Researcher: A histidine sits among the methionines and valines of this helical site on a tail assembly chaperone protein from an unclassified Caudoviricetes virus. The binder is a 72-residue minibinder.

Target: MGIGLGEVEIKLMNAAGELQPVTLKPSLRATKLLSRNEGGLMATAQQIMNLNLDTFVRVIDLGVGFTEKGKEGLDQRVYDTGLAELSAPLVRFVHILINGGKPPKDSGEVDDEGEAGGNS

Starting binder: MTLLEQFIEAARGTEERSDAIDLVFDIMIRFAEARAAALNSSDPSAAERLRSLARDYPEFSRLSDELLRRFD

Structure prediction before any mutation:
């Protein structure tokens, strides 16, 4: 609801065992750093589909923009949340990075029934 | 050749490359959602939804075979 254009909300387990919303924000920096992977952003998406934990952690780190202190234990939080649960929103985020920070133009989104005309 | 690269090659029949990339990501997201549902549910119908996607998109056969192996 408070999510800006091109932002993706995920939920991450905290130390209390509760899922907390966290927002991934597209950026040139995230795009550049993920593109250093052999095969670029497409390879990043494939690694997410293959449930590569390190890739999940890196995408979330770059999407949130954690400080060095803030990202301590992020791998444990991602593992506790579940890689399968996080796959779809992370693939969606990589797609947005490929599109220069813009969500793909798709007016068929059912959840935004009252806002279909606002996708431009 | 990676699985994703194989899928992009199979999708080259489209007239526009950006539409092919959008299609690839849409399908990956559908597979990811179906897999999460199947892992979070003891209901056999969740795994059947994943199998239905595999039938609808045979060009994803290697991915679907790997994902479905966990539910045999």
């Amino acid at each position: 609801m408070g999510i800006g254009l091109g932002e993706v909300e995920i939920k991450l387990m905290n130390a209390a065992g509760e899922l907390q919303p966290v927002t991934l924000k597209p950026s040139l920096r995230a795009t550049k750093l993920l593109s250093r992977n052999e095969g670029g952003l497409m390879a990043t998406a494939q690694q997410i589909m293959n449930l590569n934990l390190d890739t999940f952690v890196r995408v979330i780190d770059l999407g949130v923009g954690f400080t060095e202190k803030g990202k301590e234990g992020l791998d444990q939080r991602v593992y506790d949340t579940g890689l399968a649960e996080l796959s779809a929103p992370l693939v969606r985020f990589v797609h947005i990075l490929i599109n220069g920070g813009k969500p793909p133009k798709d007016s068929g989104e059912v959840d935004d029934e009252g806002e279909a005309g606002g996708n431009s | 050749m990676t699985l994703l690269e194989q899928f992009i090659e199979a999708a080259r029949g489209t007239e526009e490359r950006s539409d092919a990339i959008d299609l690839v990501f849409d399908i990956m997201i559908r597979f990811a959602e179906a897999r999460a549902a199947a892992l979070n549910s003891s209901d056999p119908s969740a795994a059947e939804r994943l199998r239905s996607l595999a039938r609808d998109y045979p060009e994803f056969s290697r991915l679907s075979d790997e994902l479905l192996r966990r539910f045999d």

How do they meet?

Modeller: All structures and binding outcomes here are computed, not measured. That histidine is target His95, hydrogen-bonded to binder Asp22. Along the binder's second helix, Phe25, Met28, Ile29 and Ala32 cover a largely nonpolar surface, while Glu33, Arg35 and Asn40 add polar contacts.

Researcher: Does p.Met28Tyr/p.Ala32Val/p.Ala36Trp in the binder improve, impair or maintain binding?

Modeller: It likely impairs it greatly, and no reliable pose emerges. The original residues fit against target Ala45, Met49, Ala84, Ser87, Ala88 and Val91. Every replacement is bulkier, so crowding is plausible.

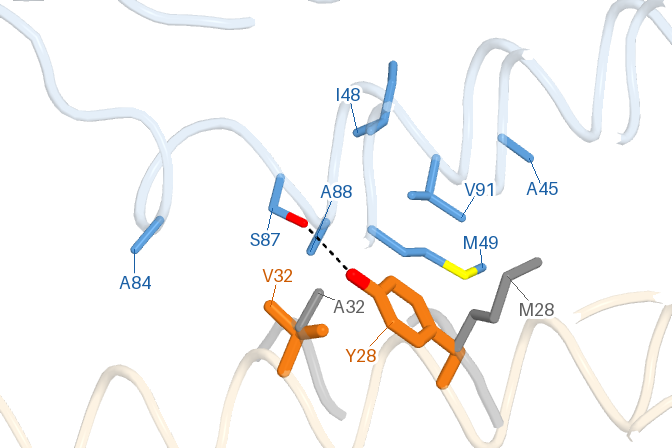
p.Met28Tyr/p.Ala32Val near target Met49 and Val91, with old side chains gray, new ones orange and target residues blue. Throughout, dashed lines are the polar contacts of just the one model drawn; the discussion ignores those that don't recur across predictions.

Researcher: How would you classify binding with p.Met28Ala/p.Glu33Pro?

Modeller: Sharply decreased, by prediction, with no dependable pose. Alanine lacks Met28's reach toward target Ala45, Met49 and Val91. Proline cannot replace Glu33's salt bridge to target Arg92 and may distort the helix.

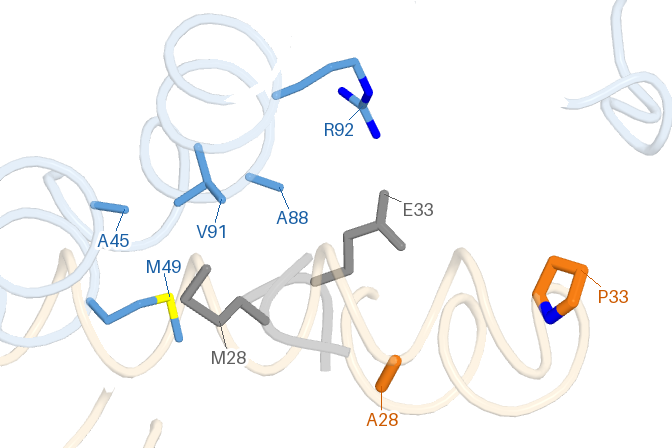
p.Met28Ala/p.Glu33Pro laid onto the earlier pose, near target Met49 and Arg92.

Researcher: Which way does p.Thr2His/p.Ile29Gln/p.Ala32Gln shift affinity?

Modeller: Far downward, in the prediction. Residue 29 leaves target Val91 and Arg92 for Ala88, and binder Glu33 loses its salt bridge. Gln32 gains a hydrogen bond to target Ser87, but putting polar amides on a nonpolar surface may cost more. His2 makes no lasting contact.

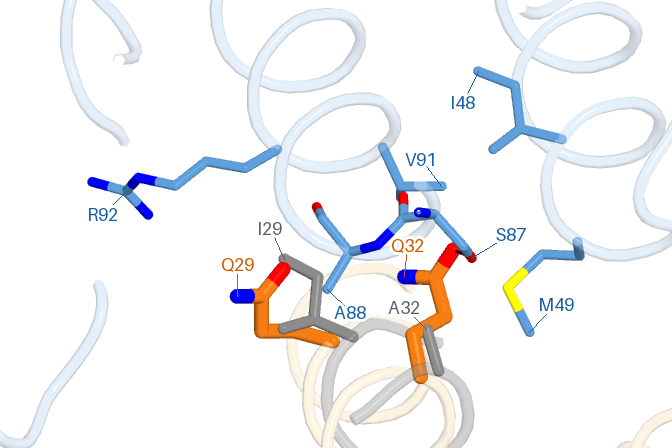
p.Ala32Gln/p.Ile29Gln near target Ser87, Ala88 and Val91.

Researcher: Does p.Phe25Ala/p.Arg35Lys raise, lower or preserve binding?

Modeller: It is predicted to lower it greatly. Phe25 fills a pocket of target Met42, Ala45, Val91, Val94, His95 and Ile98, whereas alanine reaches only His95. Arg35 rests on target Leu51 and hydrogen-bonds to Ser87 and the Met49 backbone. Lysine keeps the charge but none of those contacts.

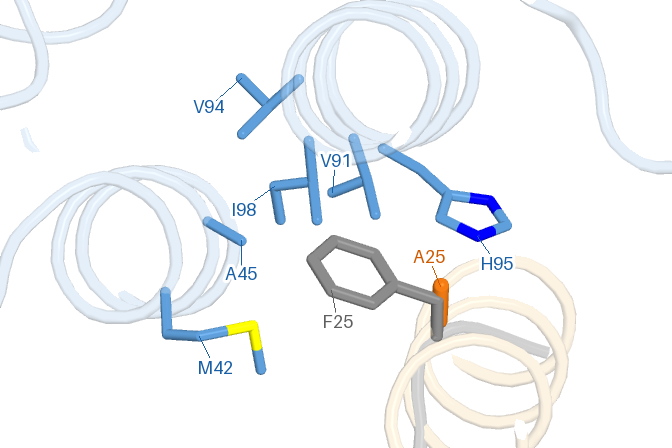
p.Phe25Ala among target Met42, Val91, His95 and Ile98.

Researcher: What is your estimate for p.Asp22Asn/p.Phe25Met/p.Ala36Glu?

Modeller: It likely impairs binding. Asn22 retains the hydrogen bond to target His95, but Met25 misses Val91, Glu36 moves from Ala84 to the similarly charged Glu85, and the pose shifts. Flexible methionine may fill the pocket less well than a flat ring.

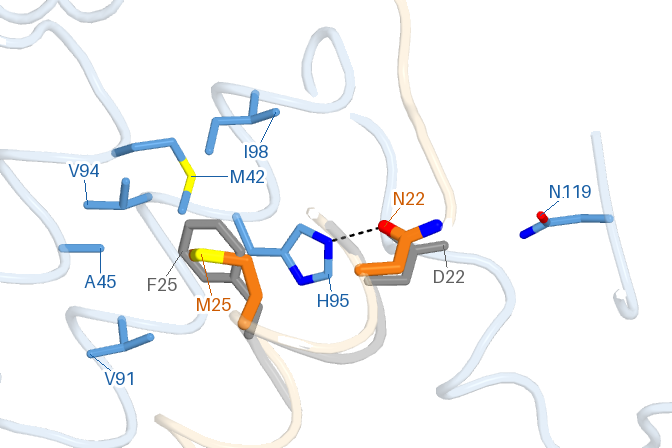
p.Phe25Met/p.Asp22Asn near target Val91, His95 and Ile98.

Researcher: Is binding increased, decreased or unchanged with p.Phe25Lys/p.Met28Leu/p.Arg35Thr?

Modeller: Greatly decreased, by prediction, and the pose is unresolved. Lysine brings charge to a nonpolar pocket, leucine branches where Met28 lies against target Met49, and threonine is probably too short for Arg35's hydrogen bonds.

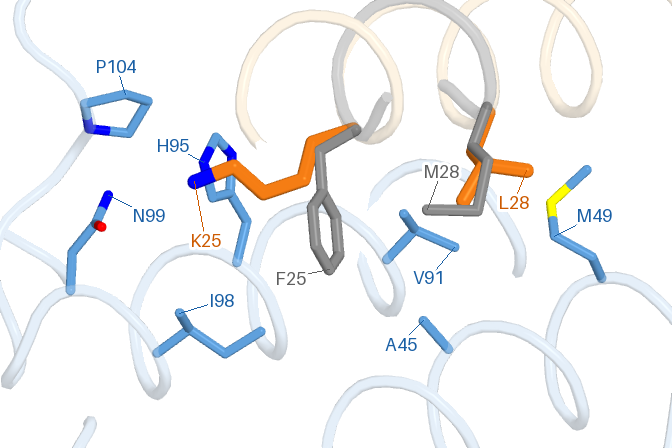
p.Phe25Lys/p.Met28Leu laid onto the earlier pose, near target Met49 and His95.

Researcher: In which direction does p.Arg35Tyr/p.Ala36Leu move affinity?

Modeller: Upward; affinity likely rises, and this becomes the running best. Tyr35 gives up arginine's hydrogen bonds and settles against target Ala84. Leu36 covers Ala84 and also reaches Glu85, though binder Asn40 loses its bond to Glu85 and Glu33 eases off Ala88. Added nonpolar contact may outweigh these losses, but neither change is isolated.

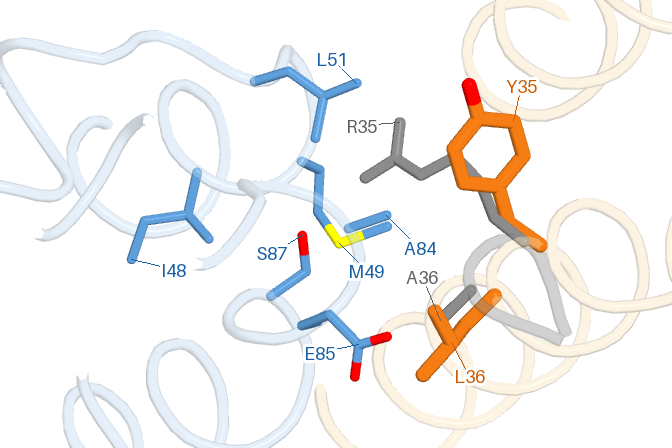
p.Arg35Tyr/p.Ala36Leu near target Ala84, Glu85 and Ser87.

Researcher: On that design, what does p.Glu16Ser/p.Ser18Lys/p.Tyr35Arg do to binding?

Modeller: It is expected to lower it. Residue 35 leaves target Ala84 and recovers its contacts with Met49, Leu51 and Ser87. Residues 16 and 18 have no steady target partner before or after, so the contacts do not explain the drop.

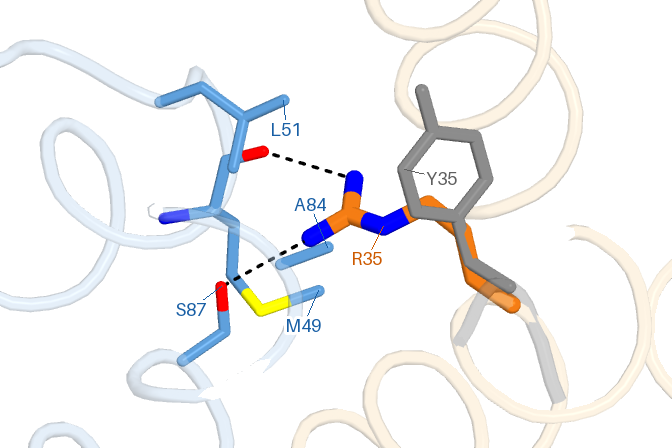
p.Tyr35Arg near target Met49, Leu51, Ala84 and Ser87.

Researcher: Does p.Met1Pro/p.Phe25Leu/p.Leu36Ala improve or impair binding?

Modeller: It likely impairs it severely. Leu25 keeps only target Met42 and His95, apparently underfilling the pocket. Ala36 lets go of target Glu85, although binder Asn40 bonds to it again. Pro1 stays clear of the target.

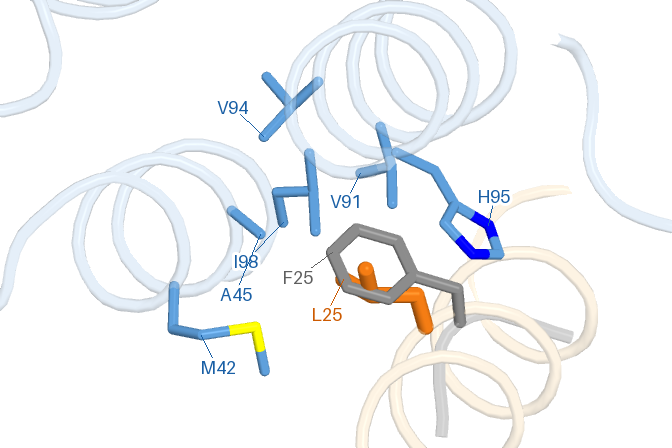
p.Phe25Leu among target Met42, Val94, His95 and Ile98.

Researcher: How do you classify p.Glu33Arg/p.Leu36Glu/p.Leu67Gly?

Modeller: Predicted binding is decreased. Glu36 keeps leucine's partners but puts negative charge beside target Glu85, a likely repulsion. Arg33 leans on target Ala88 where glutamate only brushed Ala88 and Arg92. Gly67 loses a faint contact with target Met49 and may loosen the third helix.

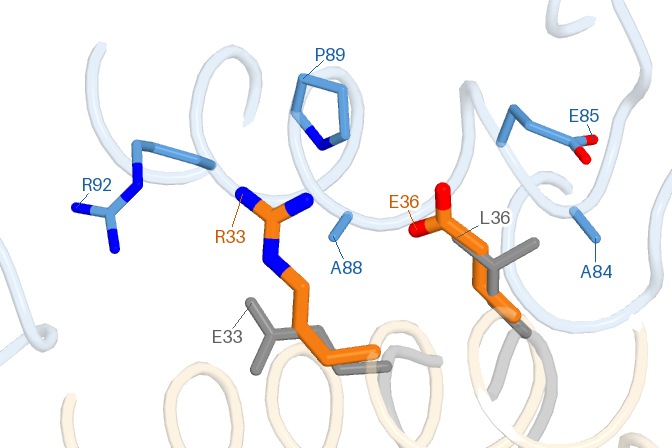
p.Leu36Glu/p.Glu33Arg near target Glu85, Ala88 and Arg92.

Researcher: Which way does affinity go with p.Phe25Leu/p.Asp43Ala?

Modeller: Steeply downward, by prediction. Binder residue 43 sits in a loop without steady target contact. Leu25 again loses target Ala45, Val91, Val94 and Ile98, making it the likelier cause.

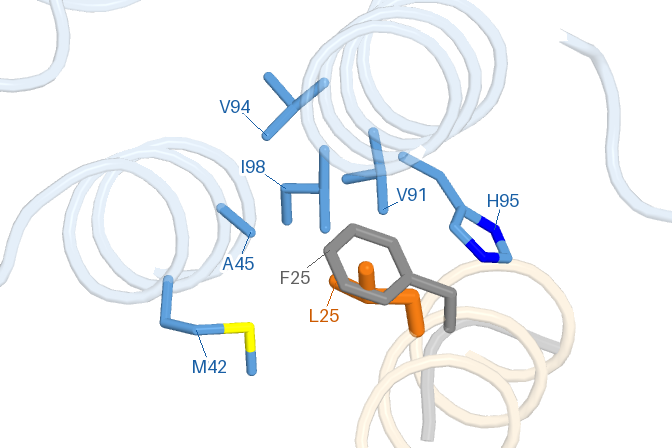
p.Phe25Leu near target Ala45, Val91, Val94 and Ile98.

Researcher: Does p.Leu3Asp/p.Phe31Arg/p.Ala32Trp raise or lower binding?

Modeller: It is predicted to lower it greatly, leaving no trustworthy pose. Ala32 nestles among target Met49, Ser87 and Ala88, probably too tight a space for tryptophan. Charges also replace Leu3, which lies against target Gln46, and Phe31, which grazes Met49.

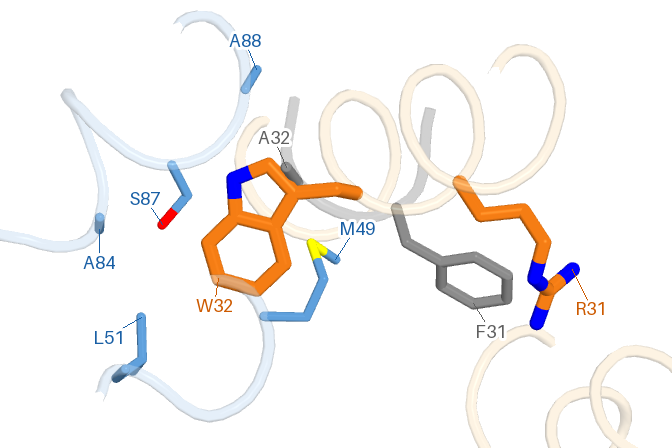
p.Ala32Trp/p.Phe31Arg near target Met49, Ser87 and Ala88.

Researcher: Your estimate for p.Thr14Ala/p.Phe25Leu?

Modeller: It likely impairs binding. Loop residue 14 has no steady target contact either way, and Leu25 again holds only target Met42 and His95. The penalty is milder than in the earlier leucine variants, for reasons the contacts do not show.

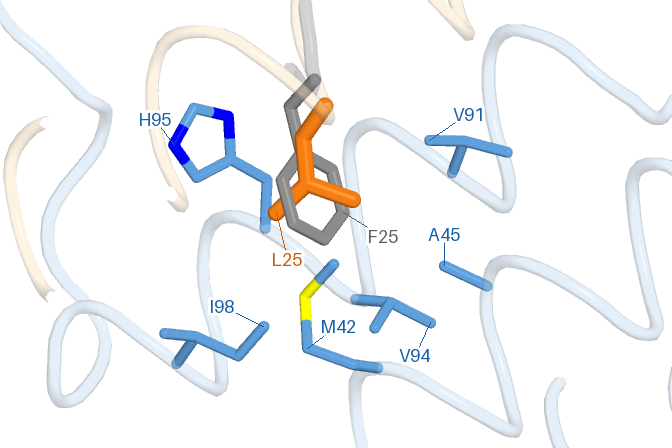
p.Phe25Leu beside target Met42 and His95.

Researcher: Is binding increased or decreased by p.Glu33Asp/p.Leu39Arg?

Modeller: Decreased, in the prediction. Shorter Asp33 loses glutamate's faint contact with target Arg92, perhaps weakening their attraction. Arg39 skims target Ala84, as leucine did, and also Glu85, without forming a salt bridge.

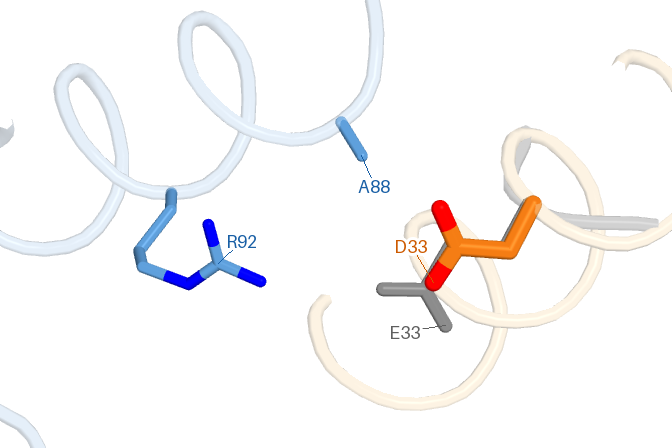
p.Glu33Asp near target Ala88 and Arg92.

Researcher: Where does p.Asp22Glu/p.Phe31Leu/p.Glu33Asp take affinity?

Modeller: Far downward, by prediction. Glu22 loses the hydrogen bond to target His95, merely grazing it, Pro104 and Lys105. Since asparagine kept that bond, length seems to matter more for it than charge. Leu31 still brushes target Met49, and Asp33 again misses Arg92.

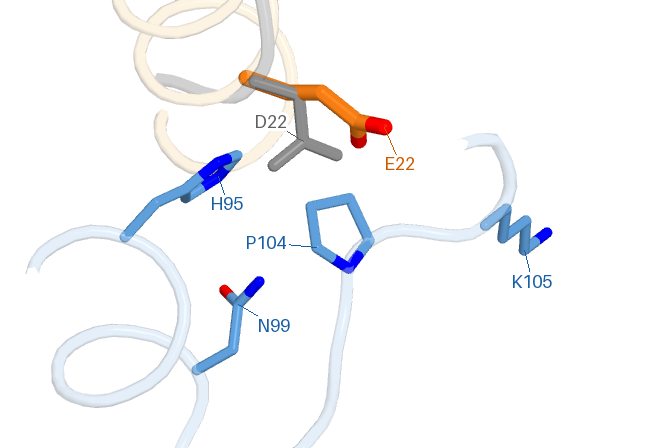
p.Asp22Glu near target His95, Pro104 and Lys105.

Researcher: Does p.Ile21Thr/p.Phe25Leu/p.Tyr35Arg raise, lower or preserve binding?

Modeller: It is expected to lower it greatly. The pose shifts and Thr21 sits more firmly against target Ile98, but Leu25 leaves much of the pocket untouched. Arg35 regains target Leu51 and Ser87 without the Met49 backbone bond.

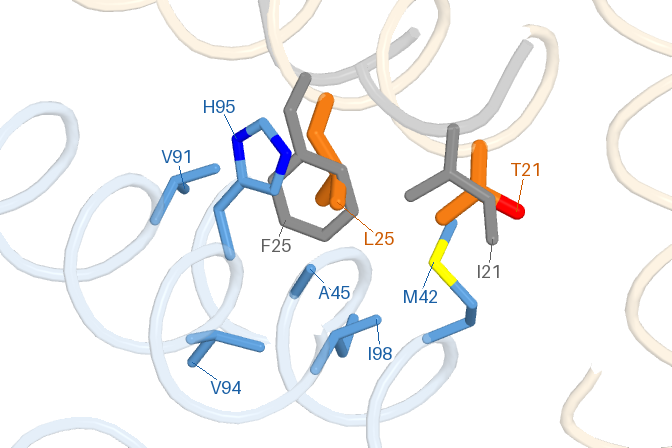
p.Phe25Leu/p.Ile21Thr near target Met42, His95 and Ile98.

Researcher: Does p.Leu3Asn/p.Phe25Ile/p.Met28Val improve, impair or maintain it?

Modeller: It likely impairs binding severely, with no credible pose. Isoleucine and valine are nonpolar but smaller than the originals, and their branching near the backbone suits helices less well. They may fail to span the surface around target Ala45 and Val91. Asn3 also replaces the leucine beside target Gln46.

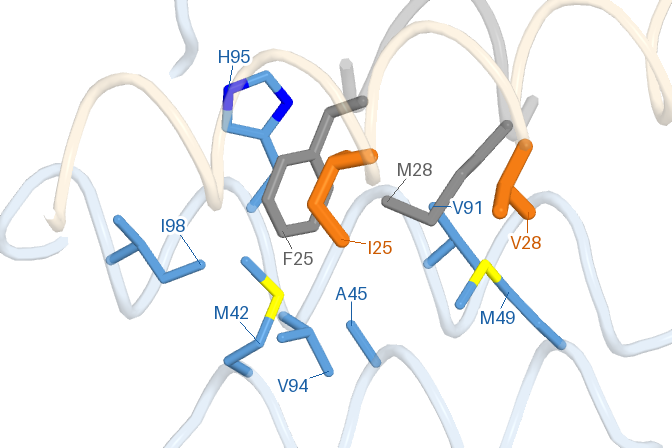
p.Phe25Ile/p.Met28Val near target Ala45, Met49 and Val91.

Researcher: How would you classify p.Glu16Ser/p.Tyr35Arg/p.Pro58Glu?

Modeller: Predicted binding is greatly increased, and this becomes the running best. Arg35 trades target Ala84 for Leu51 and hydrogen bonds to Ser87 and the Met49 backbone. The pose shifts: binder Tyr57 replaces Leu63 against target Met49, and binder Leu68 meets target Met42.

Neither Ser16 nor Glu58 makes steady target contact. The earlier variant with Ser16 and Arg35 fared worse, carrying Lys18 and Pro58, so those shared changes do not guarantee a gain. Removing proline may let the third helix settle differently, but that is an inference.

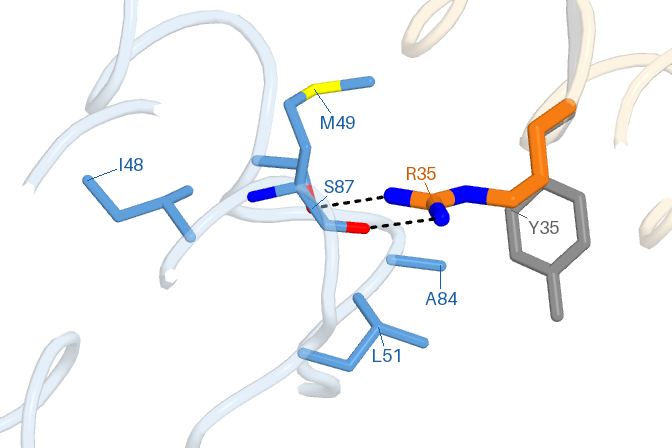
p.Tyr35Arg near target Met49, Leu51 and Ser87.

Researcher: From there, which way does p.Ser18Lys/p.Phe25Leu/p.Phe31Arg shift affinity?

Modeller: Downward; affinity likely drops. Leu25 again keeps only target Met42 and His95, while Lys18 and Arg31 just skim target Asn99 and Met49, respectively. Binder Arg35 loses target Met49 and Leu51, and binder Leu68 leaves Met42. New contacts from binder Met28 and Tyr57 to target Gln46 and Asn50 apparently do not compensate.

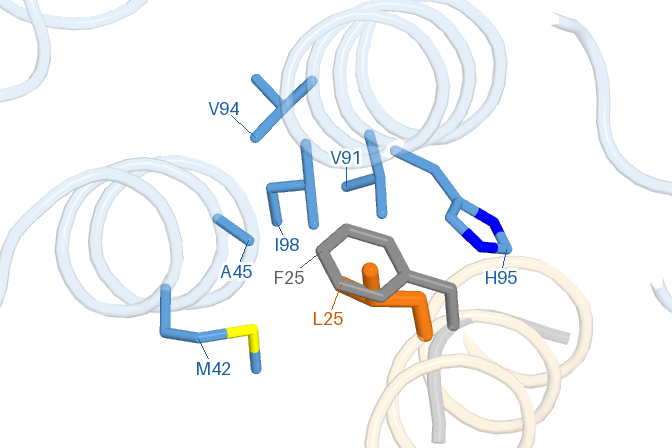
p.Phe25Leu among target Met42, Ala45, Val91 and His95.

Researcher: Which design is best overall?

Modeller: The one carrying p.Glu16Ser/p.Ala36Leu/p.Pro58Glu relative to the start, with Arg35 restored. Its predicted binding is far better than the starting design's, and its interface is modelled with confidence.

Final binder: MTLLEQFIEAARGTESRSDAIDLVFDIMIRFAEARLAALNSSDPSAAERLRSLARDYEEFSRLSDELLRRFD

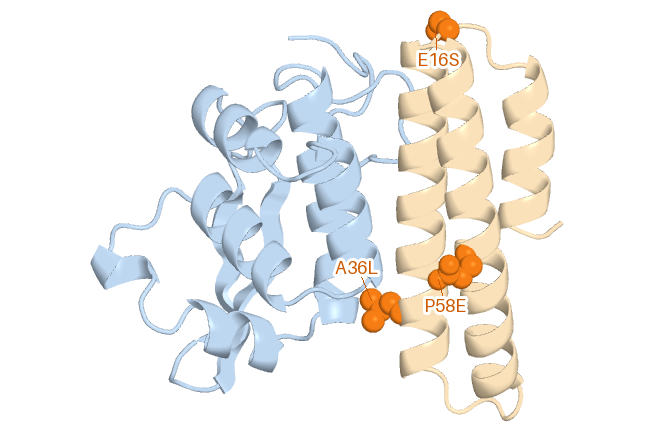
The final complex, with target pale blue, binder pale orange and side chains that differ from the start as orange spheres.

Researcher: What does this target want from a binder?

Modeller: The predictions favor phenylalanine at binder position 25, filling the pocket between target Met42 and His95; every variant replacing it fares worse. Beside it they favor nonpolar Met28 and Ile29 over target Val91, small Ala32 against Ser87 and Ala88, and Leu36 over Ala84 and Glu85. Third-helix Tyr57 and Leu68 extend coverage of the target's methionines.

At the edges, they favor short Asp22 for target His95, Glu33 long enough to reach Arg92, and Arg35 for Ser87 and the Met49 backbone, though tyrosine also serves at 35. They argue against smaller or charged residues at 25, bulk at 32, proline within the binding helix and negative charge at 36. Because the changes come in groups, these preferences for single positions remain inferences.